# Substitutions in a minibinder against a bacterial DUF1653 protein

The target is a bacterial protein containing a DUF1653 domain, and the sequence shown may be only part of it.

Target sequence: MREVRQGQFYRHFRNRLYQIVAVAEHSETGEQMVVYQALYGDYRVYVRPYEMFVSEVDHEKYPDVSQKYRFELVEFTRKEDGQENRQETAREDPAEEEVQKKQPVPRTDEMNQVDPVLLEFLDADTLEEKMHILAYNRNRMTEGLLNSIAISLDLVVEKKGIQAQYDEIMNCLGTMERFECNRMR

Its binding site spans strands, helices and neighboring loops, mixing hydrophobic, polar and charged side chains. The binder has 66 residues.

Starting binder: QRRSFLRRAQKAFFVPFPDGTRLSFFLYSDGTVLVVVSRGDSDELYPLTRREARRFFRRFVRRLRR

A model of the two together, with the target as the first chain:
């Protein structure tokens, strides 16, 4: 019923997001296929027959799913600072996640905290301070932390591996500092 | 001219927040960054430039200081 098009975003009924990469025709059979990328995990690209992609959820197999279609179109959020992040979205229903394997309570604090190094880095006022923070914490860098730092600097770090990413970021900071000190740019 | 998403995302990462929010960043070759704010079953998708994504991210991170 809905028309699937390149560049659209869809949410699977298990709450995973996908981007439509292409709608293609199988060159031998003529069957329409949807090519889409997972926006999670390894970001793999999948293909599925169009009819299967647009099909409805089998609610006999999945009675707890409220979503009508297996994949539902997601629209972009309005950008006028459409951040209406009021508390209501921050509250989870405390109904009990007993389903959840009875995990011990204290884990919440550990799993959902932003790394303190990132906070310290963002609060530093000078490039020199930022470089010191990175150097002091070199032994606890992760790819996630380094990616967060890079985006905060408006940098695209293309190298793979923690050491290479760290070096690229430090080189960029050093270059920026040199221009700031020598040319006031 | 606008963010068309004609190609796949090239790189991605996410930042979980203490209140259960997850901020995800998907980087595209044309310089677009799709920022996704996830809370439970709710997702907000923002097609931004890298500079806009940087500012968006800084606002979210600084909220934790309060």
């Amino acid at each position: 019923m809905r028309e699937v098009r390149q560049g659209q975003f869809y949410r699977h009924f298990r709450n995973r997001l996908y981007q439509i990469v292409a709608v293609a025709e199988h060159s031998e059979t003529g069957e329409q296929m949807v090519v889409y990328q997972a926006l999670y995990g390894d970001y793999r690209v999948y293909v599925r027959p169009y009819e299967m992609f647009v099909s409805e959820v089998d609610h006999e197999k999945y009675p707890d799913v409220s979503q009508k279609y297996r994949f539902e179109l997601v629209e972009f959020t309005r950008k006028e600072d459409g951040q209406e992040n009021r508390q209501e979205t921050a509250r989870e229903d405390p109904a009990e996640e007993e389903v959840q394997k009875k995990q011990p309570v204290p884990r919440t604090d550990e799993m959902n905290q932003v790394d303190p190094v990132l906070l310290e880095f963002l609060d530093a006022d000078t490039l020199e301070e930022k470089m010191h923070i990175l150097a002091y914490n070199r032994n606890r860098m992760t790819e996630g932390l380094l990616n967060s730092i890079a985006i905060s600097l408006d940098l695209v770090v293309e190298k793979k591996g923690i050491q290479a990413q760290y070096d690229e970021i430090m080189n960029c900071l050093g270059t920026m500092e040199r221009f700031e000190c020598n040319r006031m740019r | 001219q606008r963010r068309s998403f004609l190609r796949r995302a090239q790189k991605a990462f996410f930042v979980p927040f203490p209140d259960g929010t997850r901020l995800s960043f998907f980087l595209y070759s044309d310089g677009t960054v799709l920022v996704v704010v996830s809370r439970g079953d709710s997702d907000e998708l923002y097609p931004l430039t890298r500079r806009e994504a940087r500012r968006f991210f800084r606002r979210f991170v600084r909220r934790l200081r309060r």

All structures and changes in binding described here are computed, not measured. Each design is made from, and compared with, the current lead, initially the starting binder.

## A9E and K11E

What do glutamates at binder positions 9 and 11 do?

Prediction: The design is far less likely to bind, by the model. In the current lead, the backbone of loop residue A9 hydrogen-bonds to target Q37, and K11, in the first strand, bonds to target N147 and the V157 backbone. Afterward, no reliable pose emerges. Glutamate cannot donate hydrogen bonds as lysine does, but either substitution could be responsible.

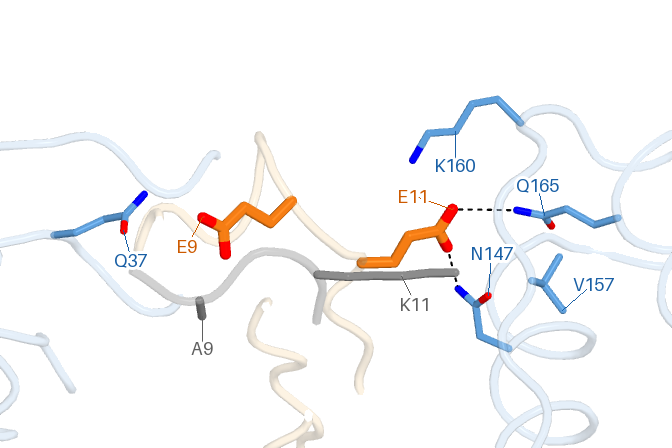
A9E and K11E with target Q37, N147 and V157; close-ups show old side chains gray, new ones orange and target residues blue. Here and below, any dashes link polar atoms that lie close in one sampled model; a bond that most other predictions lack is treated as absent in the text.

## R59N

How does asparagine fare at position 59 of the binder's helix?

Prediction: The ranking hardly changes. Neither side chain touches the target consistently, which may explain the tolerance, although the binder shifts and loses a few contacts elsewhere. The current lead stays.

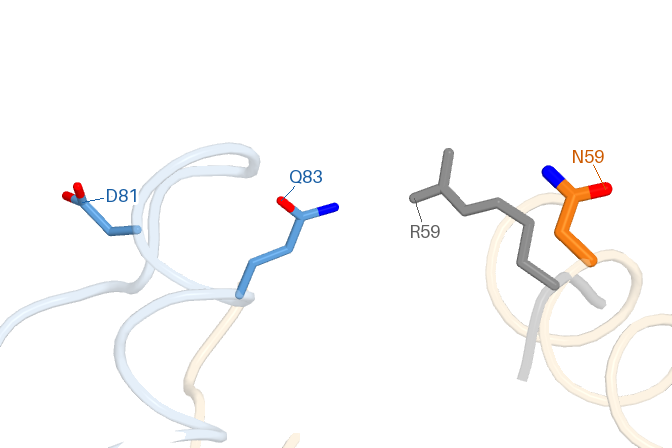
R59N with target D81 and Q83.

## F13L and R54N

What follows from shortening side chains in the first strand and the helix?

Prediction: This pair comes out behind. Binder F13 rests against target N147 and I151, whereas leucine reaches only I151. Binder R54 lies against target S152 and hydrogen-bonds to its backbone, while asparagine merely grazes the area. The pose moves, and either loss of reach could account for the decline.

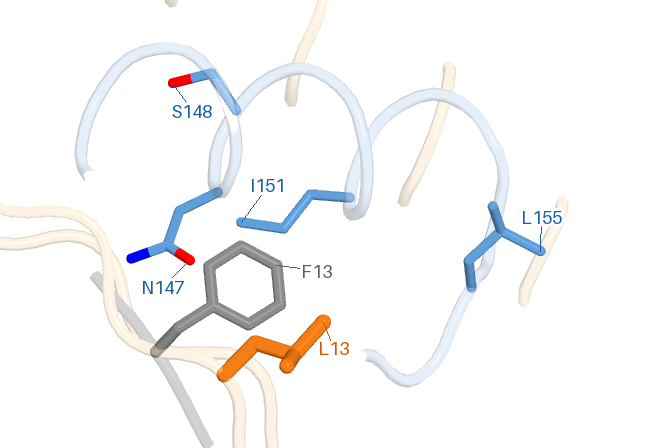
F13L with target N147, S148 and I151.

## R7G

What if binder loop position 7 loses its side chain?

Prediction: The design ranks higher and becomes the current lead. Glycine keeps arginine's backbone hydrogen bond to target Q19, while binder F5, L6 and R8 each lose a contact. The contacts do not explain the gain; glycine's small size or flexibility may suit this loop.

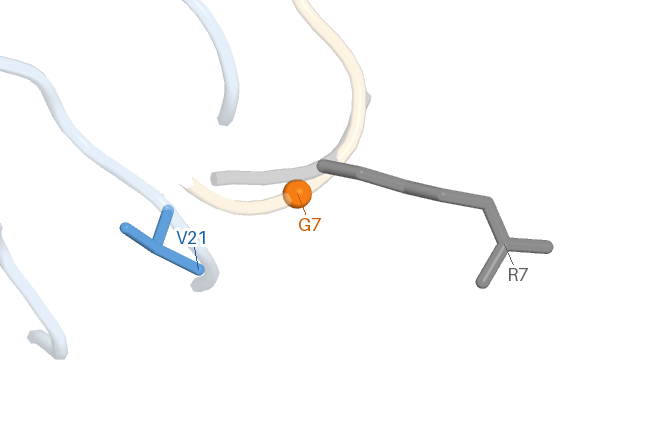
R7G with target V21.

## L45A

How does alanine compare with leucine in the binder's fourth strand?

Prediction: It is expected to hurt greatly. L45 nestles against target F9, V74 and F76, and its backbone hydrogen-bonds to T77. Alanine retains only the F76 contact, and the binder shifts. A methyl group is probably too small to cover this hydrophobic patch and hold the strand in place.

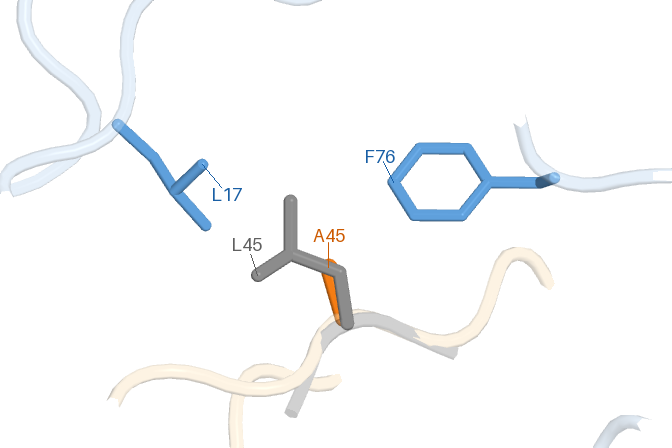
L45A with target L17 and F76, the old binder laid onto the new pose.

## P18S

What does serine do at binder loop position 18?

Prediction: It makes a poorer predicted binder. Proline sits against target N112 and Q113, which serine only brushes. The pose shifts, and binder K11 loses its bond to the target V157 backbone. Proline's rigid ring may supply both shape and contact surface.

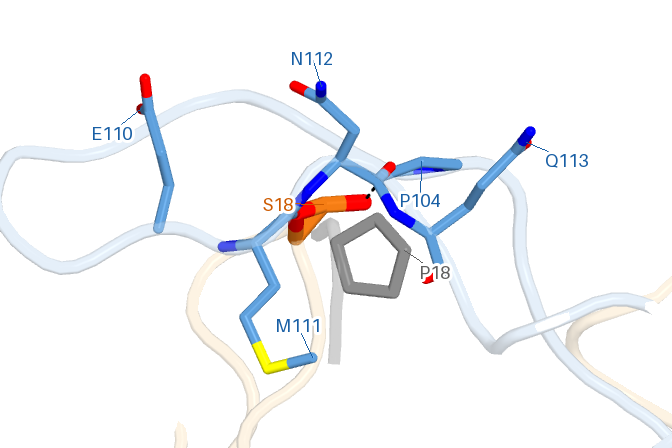
P18S with target M111, N112 and Q113, the old binder laid onto the new pose.

## F26L

How does leucine fare at position 26 in the second strand?

Prediction: The design ranks lower. Binder F26 touches target L39 and Y43, but leucine keeps only L39, and the pose shifts. A broad aromatic ring seems better able to span the two.

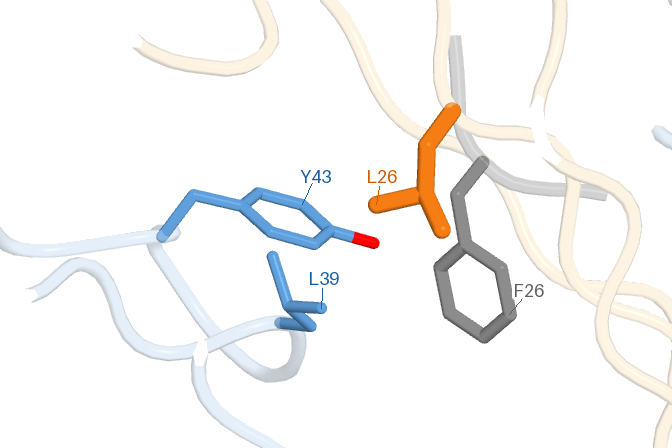
F26L with target L39 and Y43.

## Y46S

What happens when tyrosine becomes serine in the fourth strand?

Prediction: Binding becomes much less likely in the model. Binder Y46 lies against target T77, and with serine the complex has no dependable arrangement. The ring may support the interface or the binder's own fold, since one contact hardly explains so large a drop.

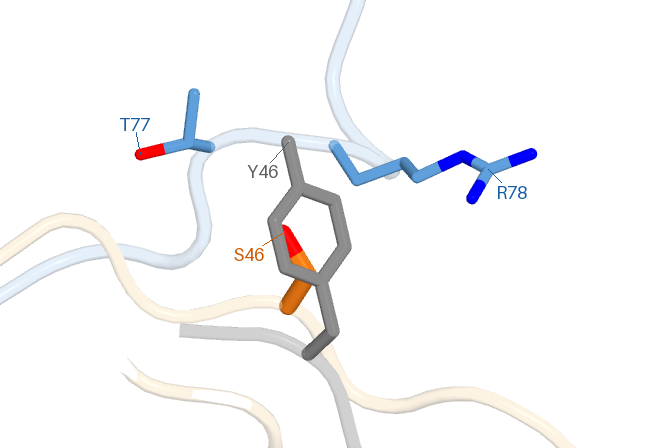
Y46S with target T77 and R78.

## G7L

What does leucine bring to binder position 7?

Prediction: It comes out behind glycine. The backbone bond to target Q19 persists, and binder F5 and R8 regain contacts with target G7 and Q37, respectively. With both arginine and leucine trailing glycine, this loop appears to favor small size or backbone freedom over extra contacts.

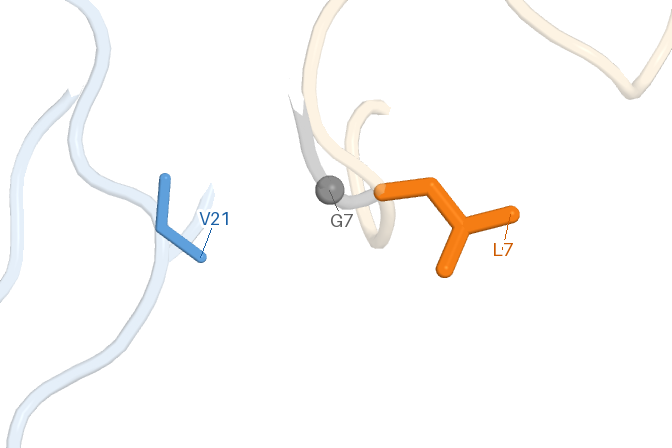
G7L with target V21.

## F5L

How does leucine compare with phenylalanine at binder loop position 5?

Prediction: The substitution is expected to hurt. Both residues touch target F9 and F76 and bond through their backbones to Q19, but leucine lacks the backbone bond to Q6. Gains elsewhere, including binder P16 pairing with target V114, do not compensate. An aromatic ring may fit the target's two rings better.

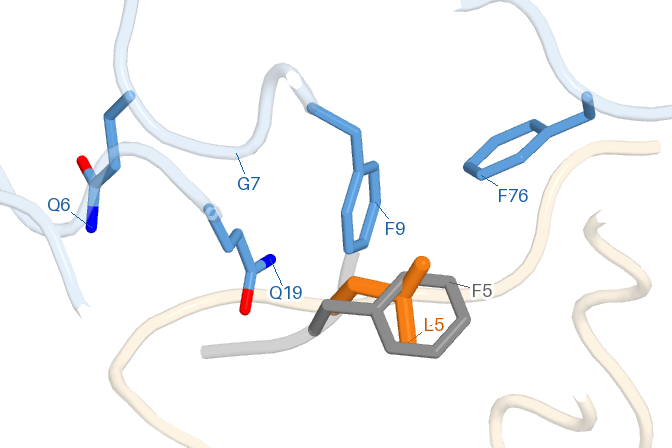
F5L with target Q6, F9, Q19 and F76.

## F26R

What does a positive charge do at binder position 26?

Prediction: The design ranks far lower. Phenylalanine's contacts with target L39 and Y43 give way to an uncertain pose. Together with F26L, this suggests that the spot needs a large nonpolar face and tolerates charge poorly.

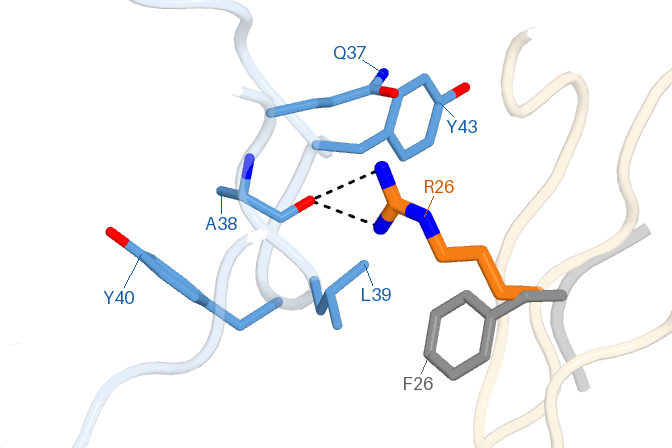
F26R with target L39, Y40 and Y43.

## K11H and S42D

How do histidine in the first strand and aspartate in the fourth fare together?

Prediction: The pair comes out ahead, and both enter the current lead. Binder H11 rests on target V156, giving up lysine's bonds to N147 and V157. Neither S42 nor D42 makes lasting target contact. In the shifted pose, the binder's F14 backbone bonds to target N147, its D19 touches N112, and its R50 bonds to the D154 backbone. This reseating may help, but neither substitution can be credited alone.

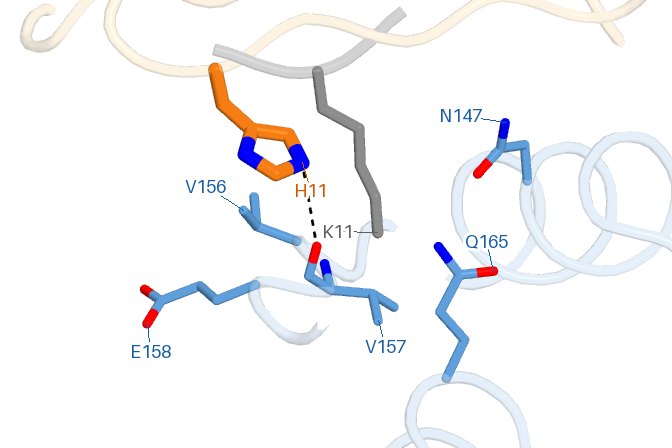
K11H with target N147, V156 and V157.

## R50E

What follows a charge reversal at position 50 of the binder's helix?

Prediction: The result is a much poorer predicted binder. R50 forms a salt bridge with target D154 and hydrogen-bonds to its backbone. Glutamate holds no stable contact, and binder R8, H11 and F14 lose interactions as the pose moves. Repulsion from D154 is a plausible cause.

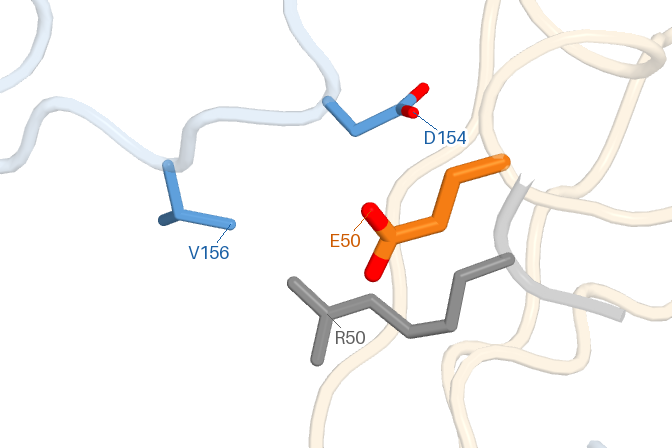
R50E with target D154 and V156.

## R8L

How does a hydrophobic residue fare at binder loop position 8?

Prediction: It falls far behind. Arginine lies against target V45 and hydrogen-bonds to the Y43 backbone. Leucine touches V21, Q37 and V45 but cannot make that bond, and binder F26 also loses hold of Y43. The polar link seems to matter more than added packing.

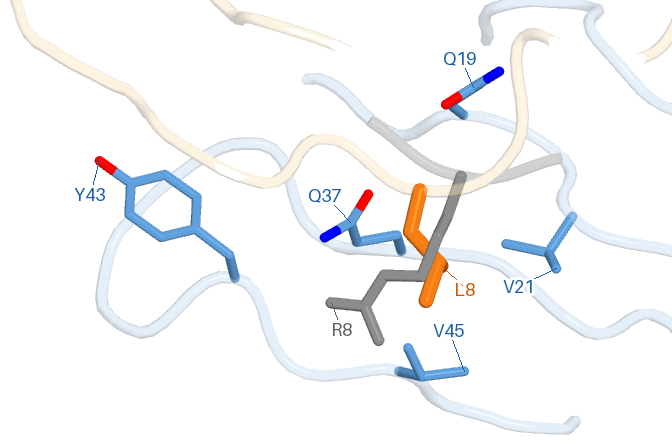
R8L with target V21, Q37, Y43 and V45.

## L6S

What does serine change at binder loop position 6?

Prediction: The design is about as likely to bind, by the model, and is not carried forward. Both residues only skim target Q6, so the side chain probably contributes little, even though the pose shifts.

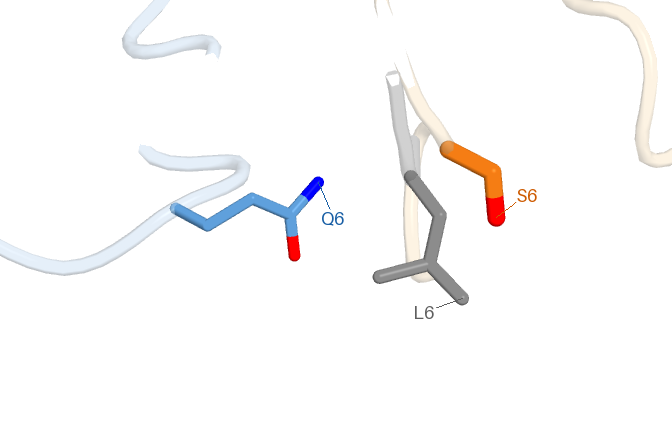
L6S with target Q6.

## L45K

How does lysine fare at binder position 45?

Prediction: It ranks far below leucine. No convincing pose remains to replace leucine's contacts with target F9, V74, F76 and T77. Since alanine also fares badly, the patch probably requires both bulk and nonpolar character.

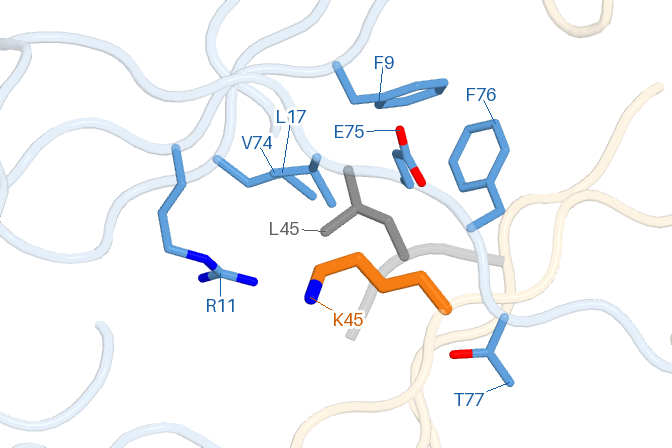
L45K with target F9, V74, F76 and T77.

## R3F

What does phenylalanine do near the binder's N-terminus?

Prediction: It is expected to help, and joins the current lead. Binder R3 grazes target Q6, whereas F3 has no persistent target contact, and binder D19 loses its contact with target N112. These changes leave the improvement unexplained.

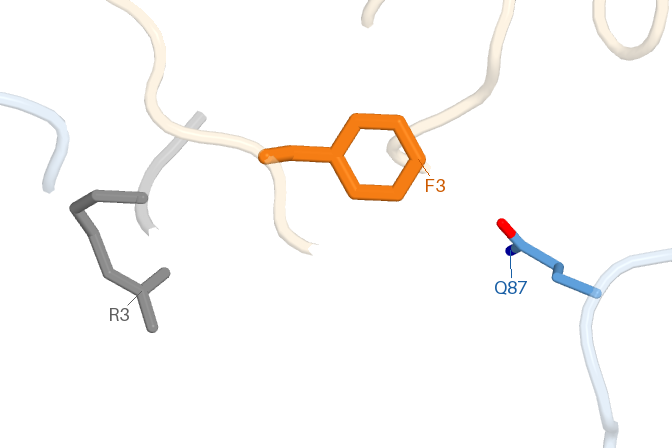
R3F with target Q87, the old binder laid onto the new pose.

## S24D

What does aspartate do at position 24 in the second strand?

Prediction: The design comes out about level, so the current lead stands. Neither residue engages the target steadily. As the pose shifts, target L17 trades contact with binder D43 for binder L45.

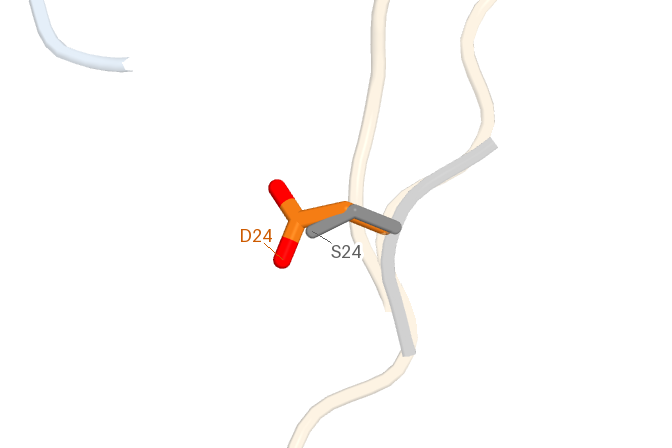
S24D, with no target residue close enough to be drawn.

## The overall best design

The best design carries R3F, R7G, K11H and S42D. It ranks far above the starting binder, with a confidently predicted interface.

Final binder: QRFSFLGRAQHAFFVPFPDGTRLSFFLYSDGTVLVVVSRGDDDELYPLTRREARRFFRRFVRRLRR

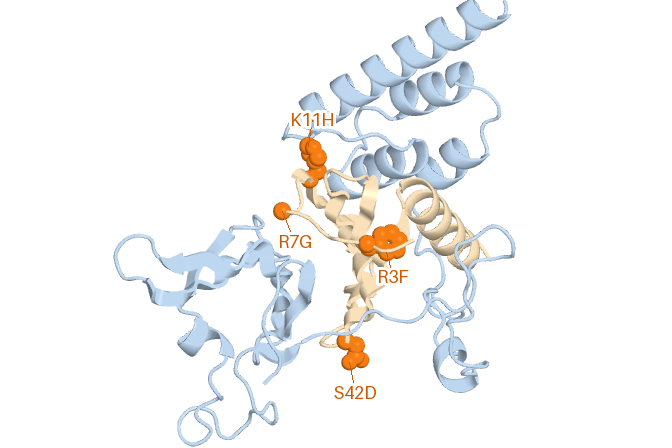
The final complex, with the target pale blue, the binder pale orange and side chains that differ from the start as orange spheres.

## What this target wants from a binder

The predictions favor substantial hydrophobic side chains: binder L45 and F5 on the target's F9/F76 patch, F26 across target L39 and Y43, and Y46 beside target T77. They also favor arginine at binder position 50, facing target D154, and at position 8, reaching the target Y43 backbone.

In the binder's loops, glycine is preferred at 7 and proline at 18. F3 is favored for unclear reasons, while H11 with D42, and F13 with R54, are supported only as pairs. Positions 6, 24 and 59 tolerate the substitutions tried.

The model disfavors shrinking the hydrophobic anchors, putting positive charge at 26 or 45, replacing R8 with leucine, and placing glutamate at 50 or at 9 and 11 together.